# Mutating a nanobody against a DUF892 family protein

The target is a DUF892 family protein from an Actinomycetes bacterium.

Target sequence: MAVPGKTIESPRELFFNKLGAALTMEETILELLEKLQEEAHDPALRRNLKQHHRETQGHVENLNQVFTALGRKPEEQPCPAIEGLKKEGDQLLGRVGESLVDSAILDGVIETEHYEIAVYDALIIKAERMGDDDVIALLNENIEEEEATLKKAIAAAEQFAKTTVRQTA

Starting nanobody, numbered sequentially along the chain: EVQLVESGGGLVQAGGSLRLFCAASGFTLSDTTMAWLRQAPGKRREWVALIYLGRPNRYADSVKDRFTISRDNAKNTVSLQMNSLKPEDTAIYFCARLRLKKGRLWGQGTQVTVSS

Predicted structure:
């Protein structure tokens, strides 16, 4: 069955649809980060998740400002991909032993950050063609924080991988 | 105090080159995305070149392959090499920090005038 709803027929409609999906994405990630802060054991990981929750609140604010800068009311759109990532993460956390919780969280963070970065890459490409440097600045603030979070998550995952291998040997 | 200061503008013949510089003080510009913007009389502001932290540099179509943005972290500067200049490149050029949460930061600008 084809996806119900209106055909998107213009680059402007496509941009606002993708922007609305990004808004839903960030709102879903806020909920996920609240849960992950409670689940994480490592103190540095907990601090990073808490910091990223604050950053993600700002990402929602920036997305709303992109809408209003372009003369539109903020409008959420479905984001099935983030729902799938959240569901996969929730299911894995329910299945791992305590010693693997932080590793499972980090896997999910890495996967999610890559998805977010891809979303923002596509939005920024369109914003660059629009010539609106205020919109570029708002989206760029978001992607830069996501890239920094990804780097921290990878570094932490590398450390946990070294410790886990030593423990199992 | 947070500040951006542009320099290097001037009068140049069509086909010539100029190099603009932007010095940052009060923050480390390697930690943020920087832009060169320009505004000609009676025109709206336009972005010309972007230097991102983790993404390739970007250029407006009108300047692509003629302008090059670069960063010197040791001197805390951003520069814009402008080659093959055309009269339509005449404008005030601004260096900007692209971060709205900490406030958009602009320099006062430097005039570039390209004569035929």
């Amino acid at each position: 069955m084809a996806v119900p709803g209106k055909t998107i027929e213009s680059p402007r409609e496509l941009f606002f649809n993708k922007l609305g999906a990004a808004l839903t994405m960030e709102e879903t990630i806020l909920e996920l980060l609240e849960k992950l802060q409670e689940e994480a054991h490592d103190p540095a990981l907990r601090r990073n998740l808490k910091q990223h929750h604050r950053e993600t609140q700002g990402h929602v604010e920036n997305l709303n400002q992109v809408f209003t800068a372009l003369g539109r009311k903020p409008e959420e759109q479905p984001c099935p991909a983030i729902e799938g990532l959240k569901k996969e993460g929730d299911q894995l956390l329910g299945r791992v032993g305590e010693s693997l919780v932080d590793s499972a969280i980090l896997d999910g963070v890495i996967e999610t950050e890559h998805y977010e970065i891809a979303v923002y890459d596509a939005l920024i490409i369109k914003a660059e063609r629009m010539g609106d440097d205020d919109v570029i600045a708002l989206l760029n603030e978001n992607i830069e924080e996501e890239e920094a979070t990804l780097k921290k998550a990878i570094a932490a995952a590398e450390q946990f991988a070294k410790t886990t291998v030593r423990q199992t040997a | 105090e947070v500040q951006l200061v542009e320099s290097g503008g001037g009068l140049v013949q069509a086909g010539g080159s100029l190099r603009l510089f932007c010095a940052a003080s009060g923050f480390t510009l390697s930690d943020t995305t920087m832009a060169w913007l320009r505004q000609a009389p009676g025109k709206r502001r336009e972005w010309v070149a972007l230097i991102y932290l983790g993404r390739p540099n970007r250029y407006a179509d009108s300047v692509k392959d003629r302008f090059t943005i670069s960063r010197d972290n040791a001197k805390n500067t951003v520069s814009l090499q402008m080659n093959s200049l055309k009269p339509e490149d005449t404008a005030i050029y601004f260096c900007a920090r692209l971060r709205l949460k900490k406030g958009r930061l602009w320099g006062q600008g430097t005039q570039v005038t390209v004569s035929s």

Every structure here is modelled, and every outcome comes from comparing predicted interfaces, not from measurement.

## Round 1: Y52D/R55M

Y52D/R55M is predicted to be severely damaging, so the starting sequence remains the working design. Binder Tyr52 hydrogen bonds to target Glu128 and rests on Asn140, while binder Arg55 forms a salt bridge with target Asp121 and lies against Ile124 and Ile143. The variant cannot be placed reliably. Adding a negative charge and removing a positive one probably suits this acidic surface poorly.

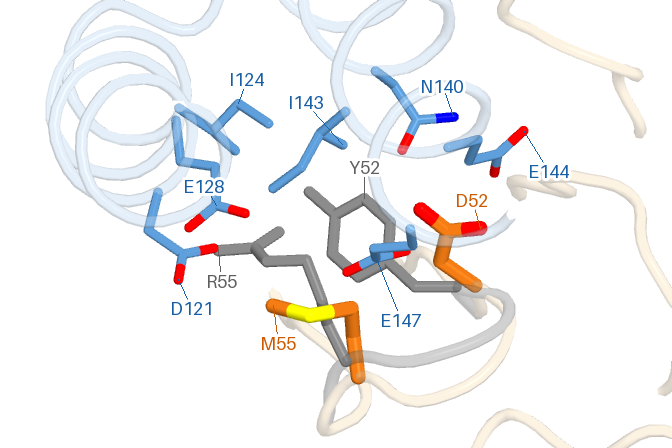
Y52D/R55M laid onto the earlier pose, with old side chains gray, new ones orange and target residues, including Asp121, Glu128 and Asn140, blue. In every panel, a dashed line is a polar contact in that particular model; a bond that most other predictions lack is treated as absent in the text.

## Round 2: Y52L/R58K

Y52L/R58K is computed to be highly unfavorable and is dropped. Both original residues engage target Glu128, Tyr52 by a hydrogen bond and Arg58 by packing and a salt bridge. No dependable binding mode emerges. Leucine lacks the hydroxyl, and lysine keeps the charge without the broad guanidinium group, so either loss could matter.

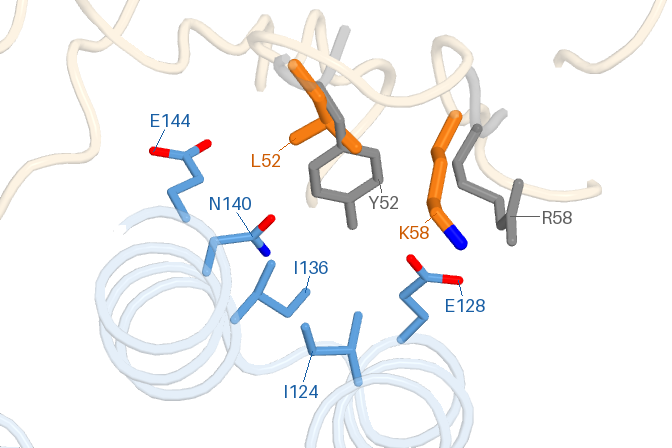
Y52L/R58K beside target Glu128, Ile136 and Asn140.

## Round 3: R55L/L100I/K101H

R55L/L100I/K101H is predicted to be very damaging and is not kept. In the working design, Arg55 pairs with target Asp121, Leu100 touches target Ala137 and Leu138, and the Lys101 backbone hydrogen bonds to target Glu141. The variant's position is uncertain. Leucine cannot replace the Arg55 salt bridge, but this round does not separate the mutations.

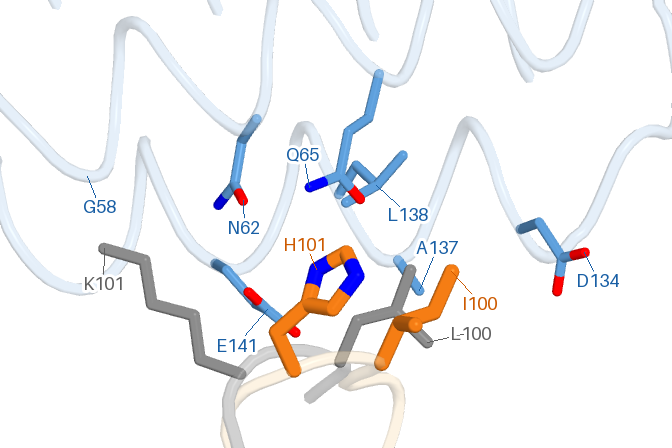
L100I and K101H near target Ala137, Leu138 and Glu141.

## Round 4: L53I/G54F/L100I

Predicted to be advantageous, L53I/G54F/L100I becomes the working design. Binder Ile53 meets target Glu144 as leucine did, and Phe54 reaches target Glu147, where glycine had no steady contact. Binder Ile100 stays on target Ala137 and Leu138 and adds a backbone hydrogen bond to Glu141. Either the new aromatic packing or a better seated CDR3 loop could explain the gain.

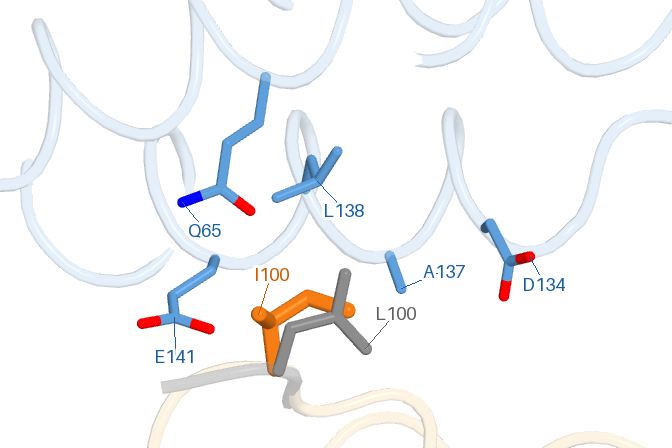
L100I with target Ala137, Leu138 and Glu141.

## Round 5: I53L/F54G

The reversion I53L/F54G is predicted to be tolerated, with no clear change, and the working design keeps Ile53 and Phe54. Binder Leu53 still touches target Glu144, while Gly54 gives up the contact with target Glu147. This variant differs from the start only by L100I, which points to that mutation as the main source of the previous gain.

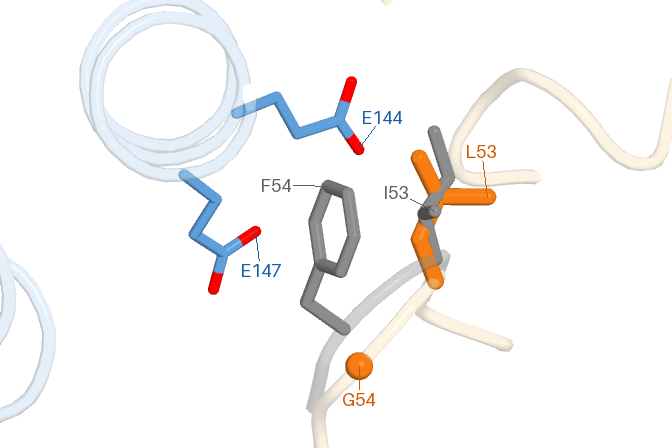
I53L/F54G opposite target Glu144 and Glu147.

## Round 6: Y52L/F54P/R58V

Y52L/F54P/R58V is computed to be strongly unfavorable and is discarded. It removes the hydrogen bond and salt bridge that binder Tyr52 and Arg58 offer target Glu128, along with the ring on target Glu147. No reliable complex is predicted. Since glycine is tolerated at binder position 54, the missing ring is a less likely cause than the lost Glu128 partners or strain from proline.

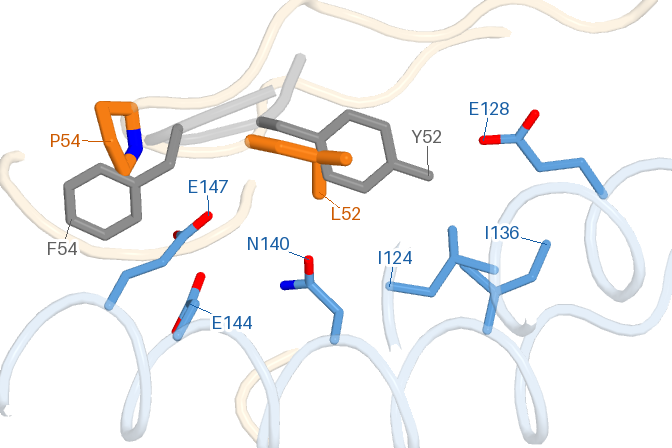
Y52L and F54P near target Glu128, Asn140 and Glu147.

## Round 7: T32F/F54Y

T32F/F54Y is computed to be neutral, leaving the working design unchanged. Binder position 32 has no steady target contact as either threonine or phenylalanine. Binder Tyr54 keeps the packing on target Glu147 and extends it to Glu144, and binder Arg99 gains contact with target Glu141 and a salt bridge to Glu145. These additions bring no evident benefit.

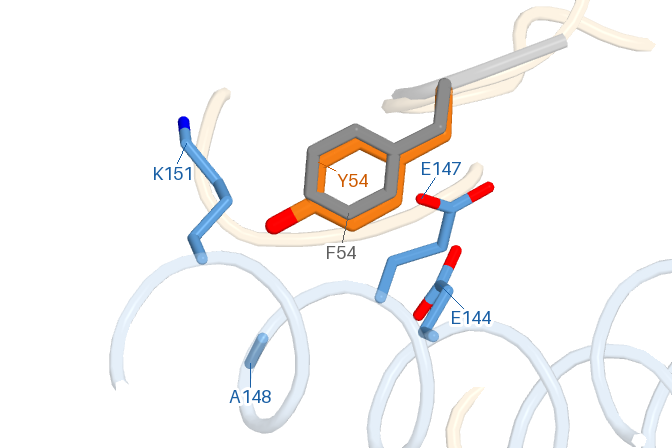
F54Y beside target Glu144, Glu147, Ala148 and Lys151.

## Round 8: D31N/L50I

D31N/L50I is computed to be favorable, and both mutations are carried forward. Binder Leu50 leans on the charged target Glu128, whereas Ile50 meets target Ile136, a more natural hydrophobic partner. Binder position 31 makes no lasting contact before or after, though removing its negative charge may ease long-range repulsion from the acidic site. Either mutation could be responsible.

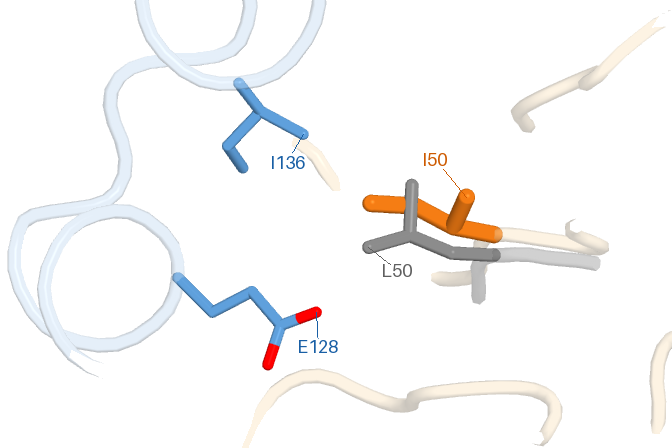
L50I with target Glu128 and Ile136.

## Round 9: T32S/L98F

T32S/L98F is predicted to be tolerated but offers no gain and is not adopted. Binder Ser32, like threonine, has no steady partner. Binder Leu98 touches only target Ala137, while Phe98 also covers target Asp133 and Ile136. There appears to be room for a ring, although the wider footprint does not improve this variant.

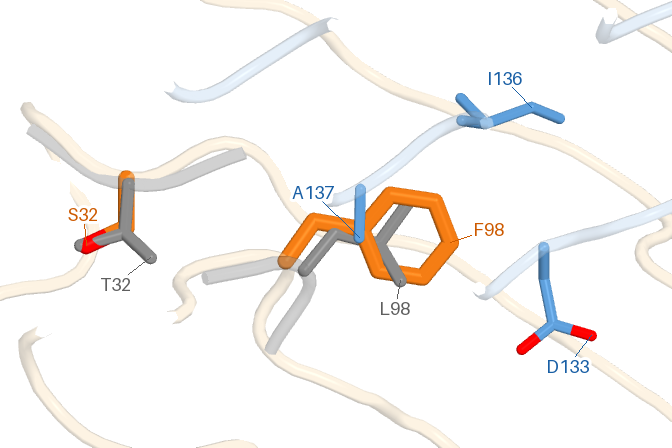
T32S/L98F shown with target Asp133, Ile136 and Ala137.

## Round 10: I100P/G103D

I100P/G103D is predicted to be advantageous and enters the working design. Binder Pro100 keeps isoleucine's packing on target Ala137 and Leu138, and lies against Glu141 in place of the backbone hydrogen bond. Binder Asp103 brings a like charge near target Glu141, where glycine made no steady contact.

Elsewhere in the binder, Arg99 gains a salt bridge to target Glu141, Trp47 reaches target Asp133 and Tyr52 reaches target Ile136. Trp47 and Lys101 lose backbone-mediated hydrogen bonds, and Thr33 loses its packing on target Asn140. Proline may stiffen CDR3 in a useful shape that outweighs these costs, though its effect is not isolated.

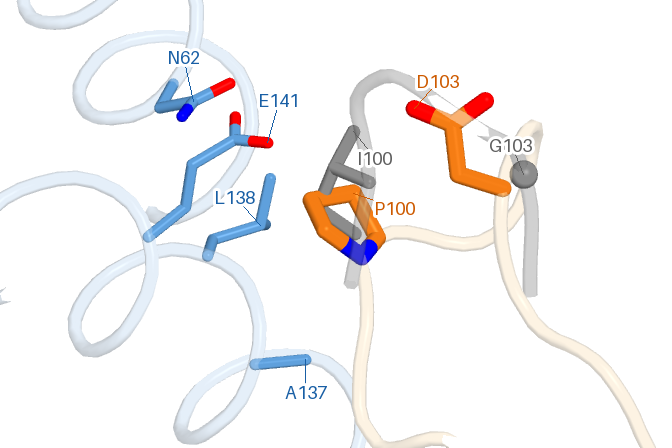
I100P/G103D near target Ala137, Leu138 and Glu141.

## Round 11: I53L/P100L

Computed to be unfavorable, I53L/P100L is set aside. Binder position 53 stays on target Glu144. Binder Leu100 keeps proline's contacts with target Leu138 and Glu141 but loses Ala137, and the salt bridge from binder Arg99 disappears. Binder Asp103 no longer sits near target Glu141, yet that relief does not compensate. Because I53L is tolerated in round 5, losing proline is the likelier cause.

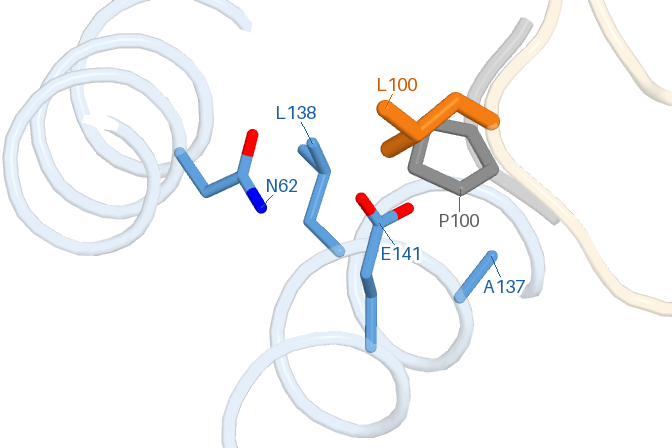
P100L beside target Ala137, Leu138 and Glu141.

## Round 12: I50F/R55A

I50F/R55A is predicted to be severely damaging, and the working design stands. There, Ile50 rests on target Ile136, and Arg55 now bridges target Asp121 and Glu128 while lying along Ile124. The variant has no trustworthy placement. Alanine cannot make those salt bridges, and phenylalanine may also crowd the space beside target Ile136.

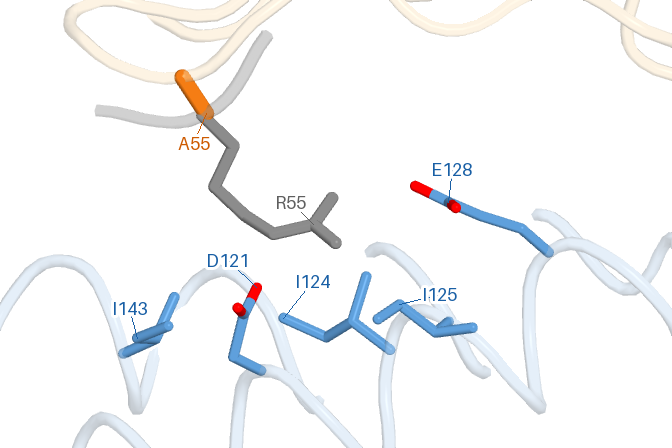
R55A laid onto the earlier pose, near target Asp121, Ile124 and Glu128.

## Round 13: R55K/R58Q

R55K/R58Q is computed to be highly unfavorable and is rejected. Both binder arginines form salt bridges with target Glu128, and Arg55 also pairs with target Asp121. The variant's pose is too uncertain to give new contacts. Glutamine is uncharged and lysine is less able to span neighboring carboxylates, so this acidic patch probably loses much of its support.

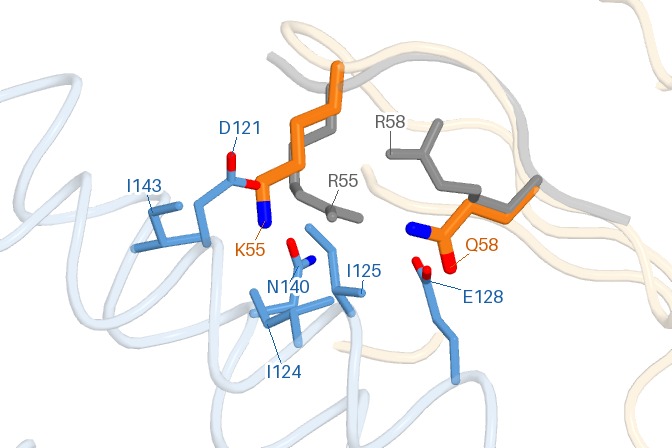
R55K/R58Q laid onto the earlier pose, with target Asp121, Ile124 and Glu128.

## Round 14: R55M/R99N/P100M

R55M/R99N/P100M is predicted to be very damaging and goes no further. Binder Met55 preserves the packing on target Ile124 but not the salt bridges to Asp121 and Glu128. Binder Asn99 loses arginine's pairing with target Glu141 and only grazes Ala137. Binder Met100 leaves target Ala137 and Leu138 and just brushes Glu141. Some hydrogen bonds return elsewhere, apparently too little to offset losses in both CDR2 and CDR3.

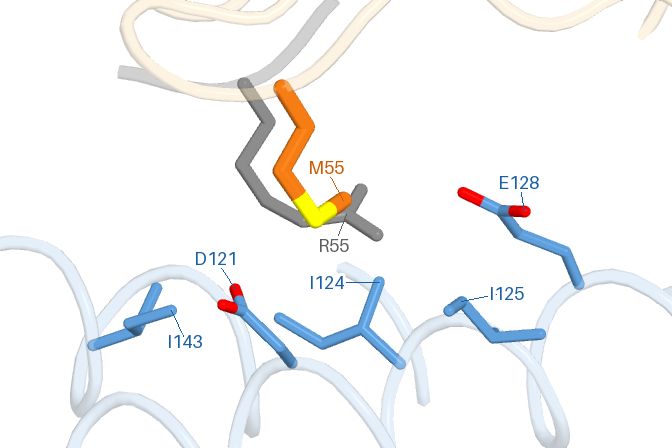
R55M near target Asp121, Ile124 and Glu128.

## Round 15: F54Y/R58F

F54Y/R58F is computed to be unfavorable and is not retained. Binder Tyr54 covers target Glu144 and Glu147 just as phenylalanine does. Binder Phe58 still lies against target Glu128 but cannot form the salt bridge, and binder Leu37, Trp47 and Tyr52 each lose packing. With F54Y tolerated in round 7, the missing arginine is the more plausible cause.

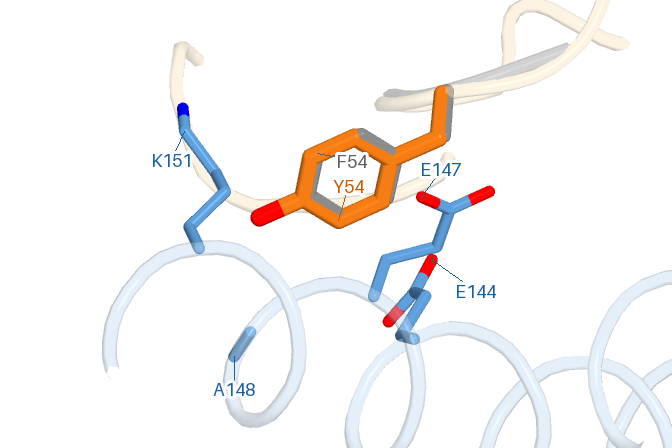
F54Y opposite target Glu144 and Glu147.

## Round 16: R55G/R104G

Predicted to be severely damaging, R55G/R104G is dropped. Binder Arg55 pairs with target Asp121 and Glu128, and binder Arg104 with target Asp133 and Asp134. The variant finds no convincing position. The glycines remove positive charge facing separate acidic patches and may loosen both loops, so neither mutation can be singled out.

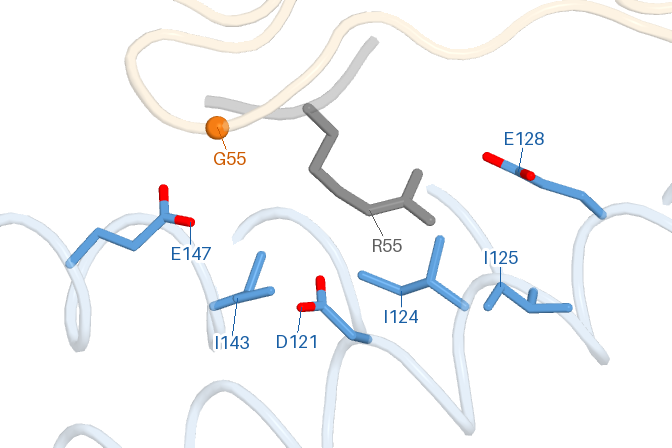
R55G with target Asp121, Ile124 and Glu128.

## Round 17: R55K/P100M

R55K/P100M is computed to be unfavorable, so the working design is unchanged. Binder Lys55 keeps the salt bridge to target Asp121 but loses Glu128 and Ile124. Binder Met100 touches target Leu138 and makes a backbone hydrogen bond to Glu141, but lacks proline's packing on Ala137 and Glu141. Both mutations may contribute. The setback is milder than in round 13, suggesting that R58Q adds to the damage there.

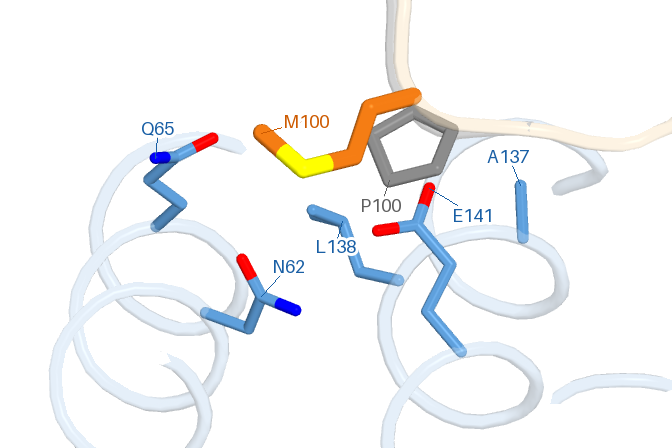
P100M beside target Ala137, Leu138 and Glu141.

## The final design

The best design is the one from round 10, carrying D31N/L50I/L53I/G54F/L100P/G103D. It is computed to be far more favorable than the start, and its interface is predicted with confidence.

Final sequence: EVQLVESGGGLVQAGGSLRLFCAASGFTLSNTTMAWLRQAPGKRREWVAIIYIFRPNRYADSVKDRFTISRDNAKNTVSLQMNSLKPEDTAIYFCARLRPKKDRLWGQGTQVTVSS

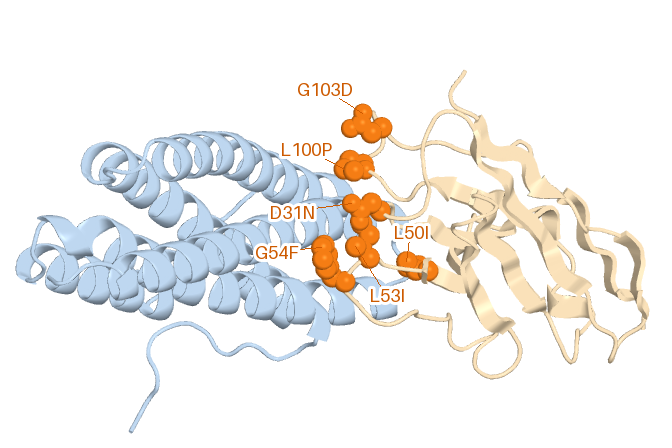
The whole final complex, with the target pale blue, the binder pale orange and side chains that differ from the start as orange spheres.

## What this target wants from a binder

The predictions favor positive charge spread across this acidic, mostly helical site. Binder Arg55 and Arg58, with the Tyr52 hydroxyl, serve the target's Asp121 and Glu128 patch. Binder Arg45, Lys101 and Arg104 serve the target loop holding Asp133 and Asp134, and binder Arg99 pairs with target Glu141. Binder Thr33 adds hydrogen bonds to target Asn140 and Glu144.

Between the charges, the predictions favor close hydrophobic packing, with binder Trp47 and Ile50 on target Ile136. Binder position 100, over target Ala137 and Leu138, seems to prefer a conformationally restricted residue such as proline or isoleucine to leucine or methionine. Binder positions 32, 53, 54 and 98 accept some variation, but extra bulk there brings no clear gain.

The main thing to avoid is replacing binder Tyr52, Arg55 or Arg58, even with lysine in place of arginine. None is mutated alone, so their individual weights are uncertain, but every variant that alters one of them is predicted to be damaging.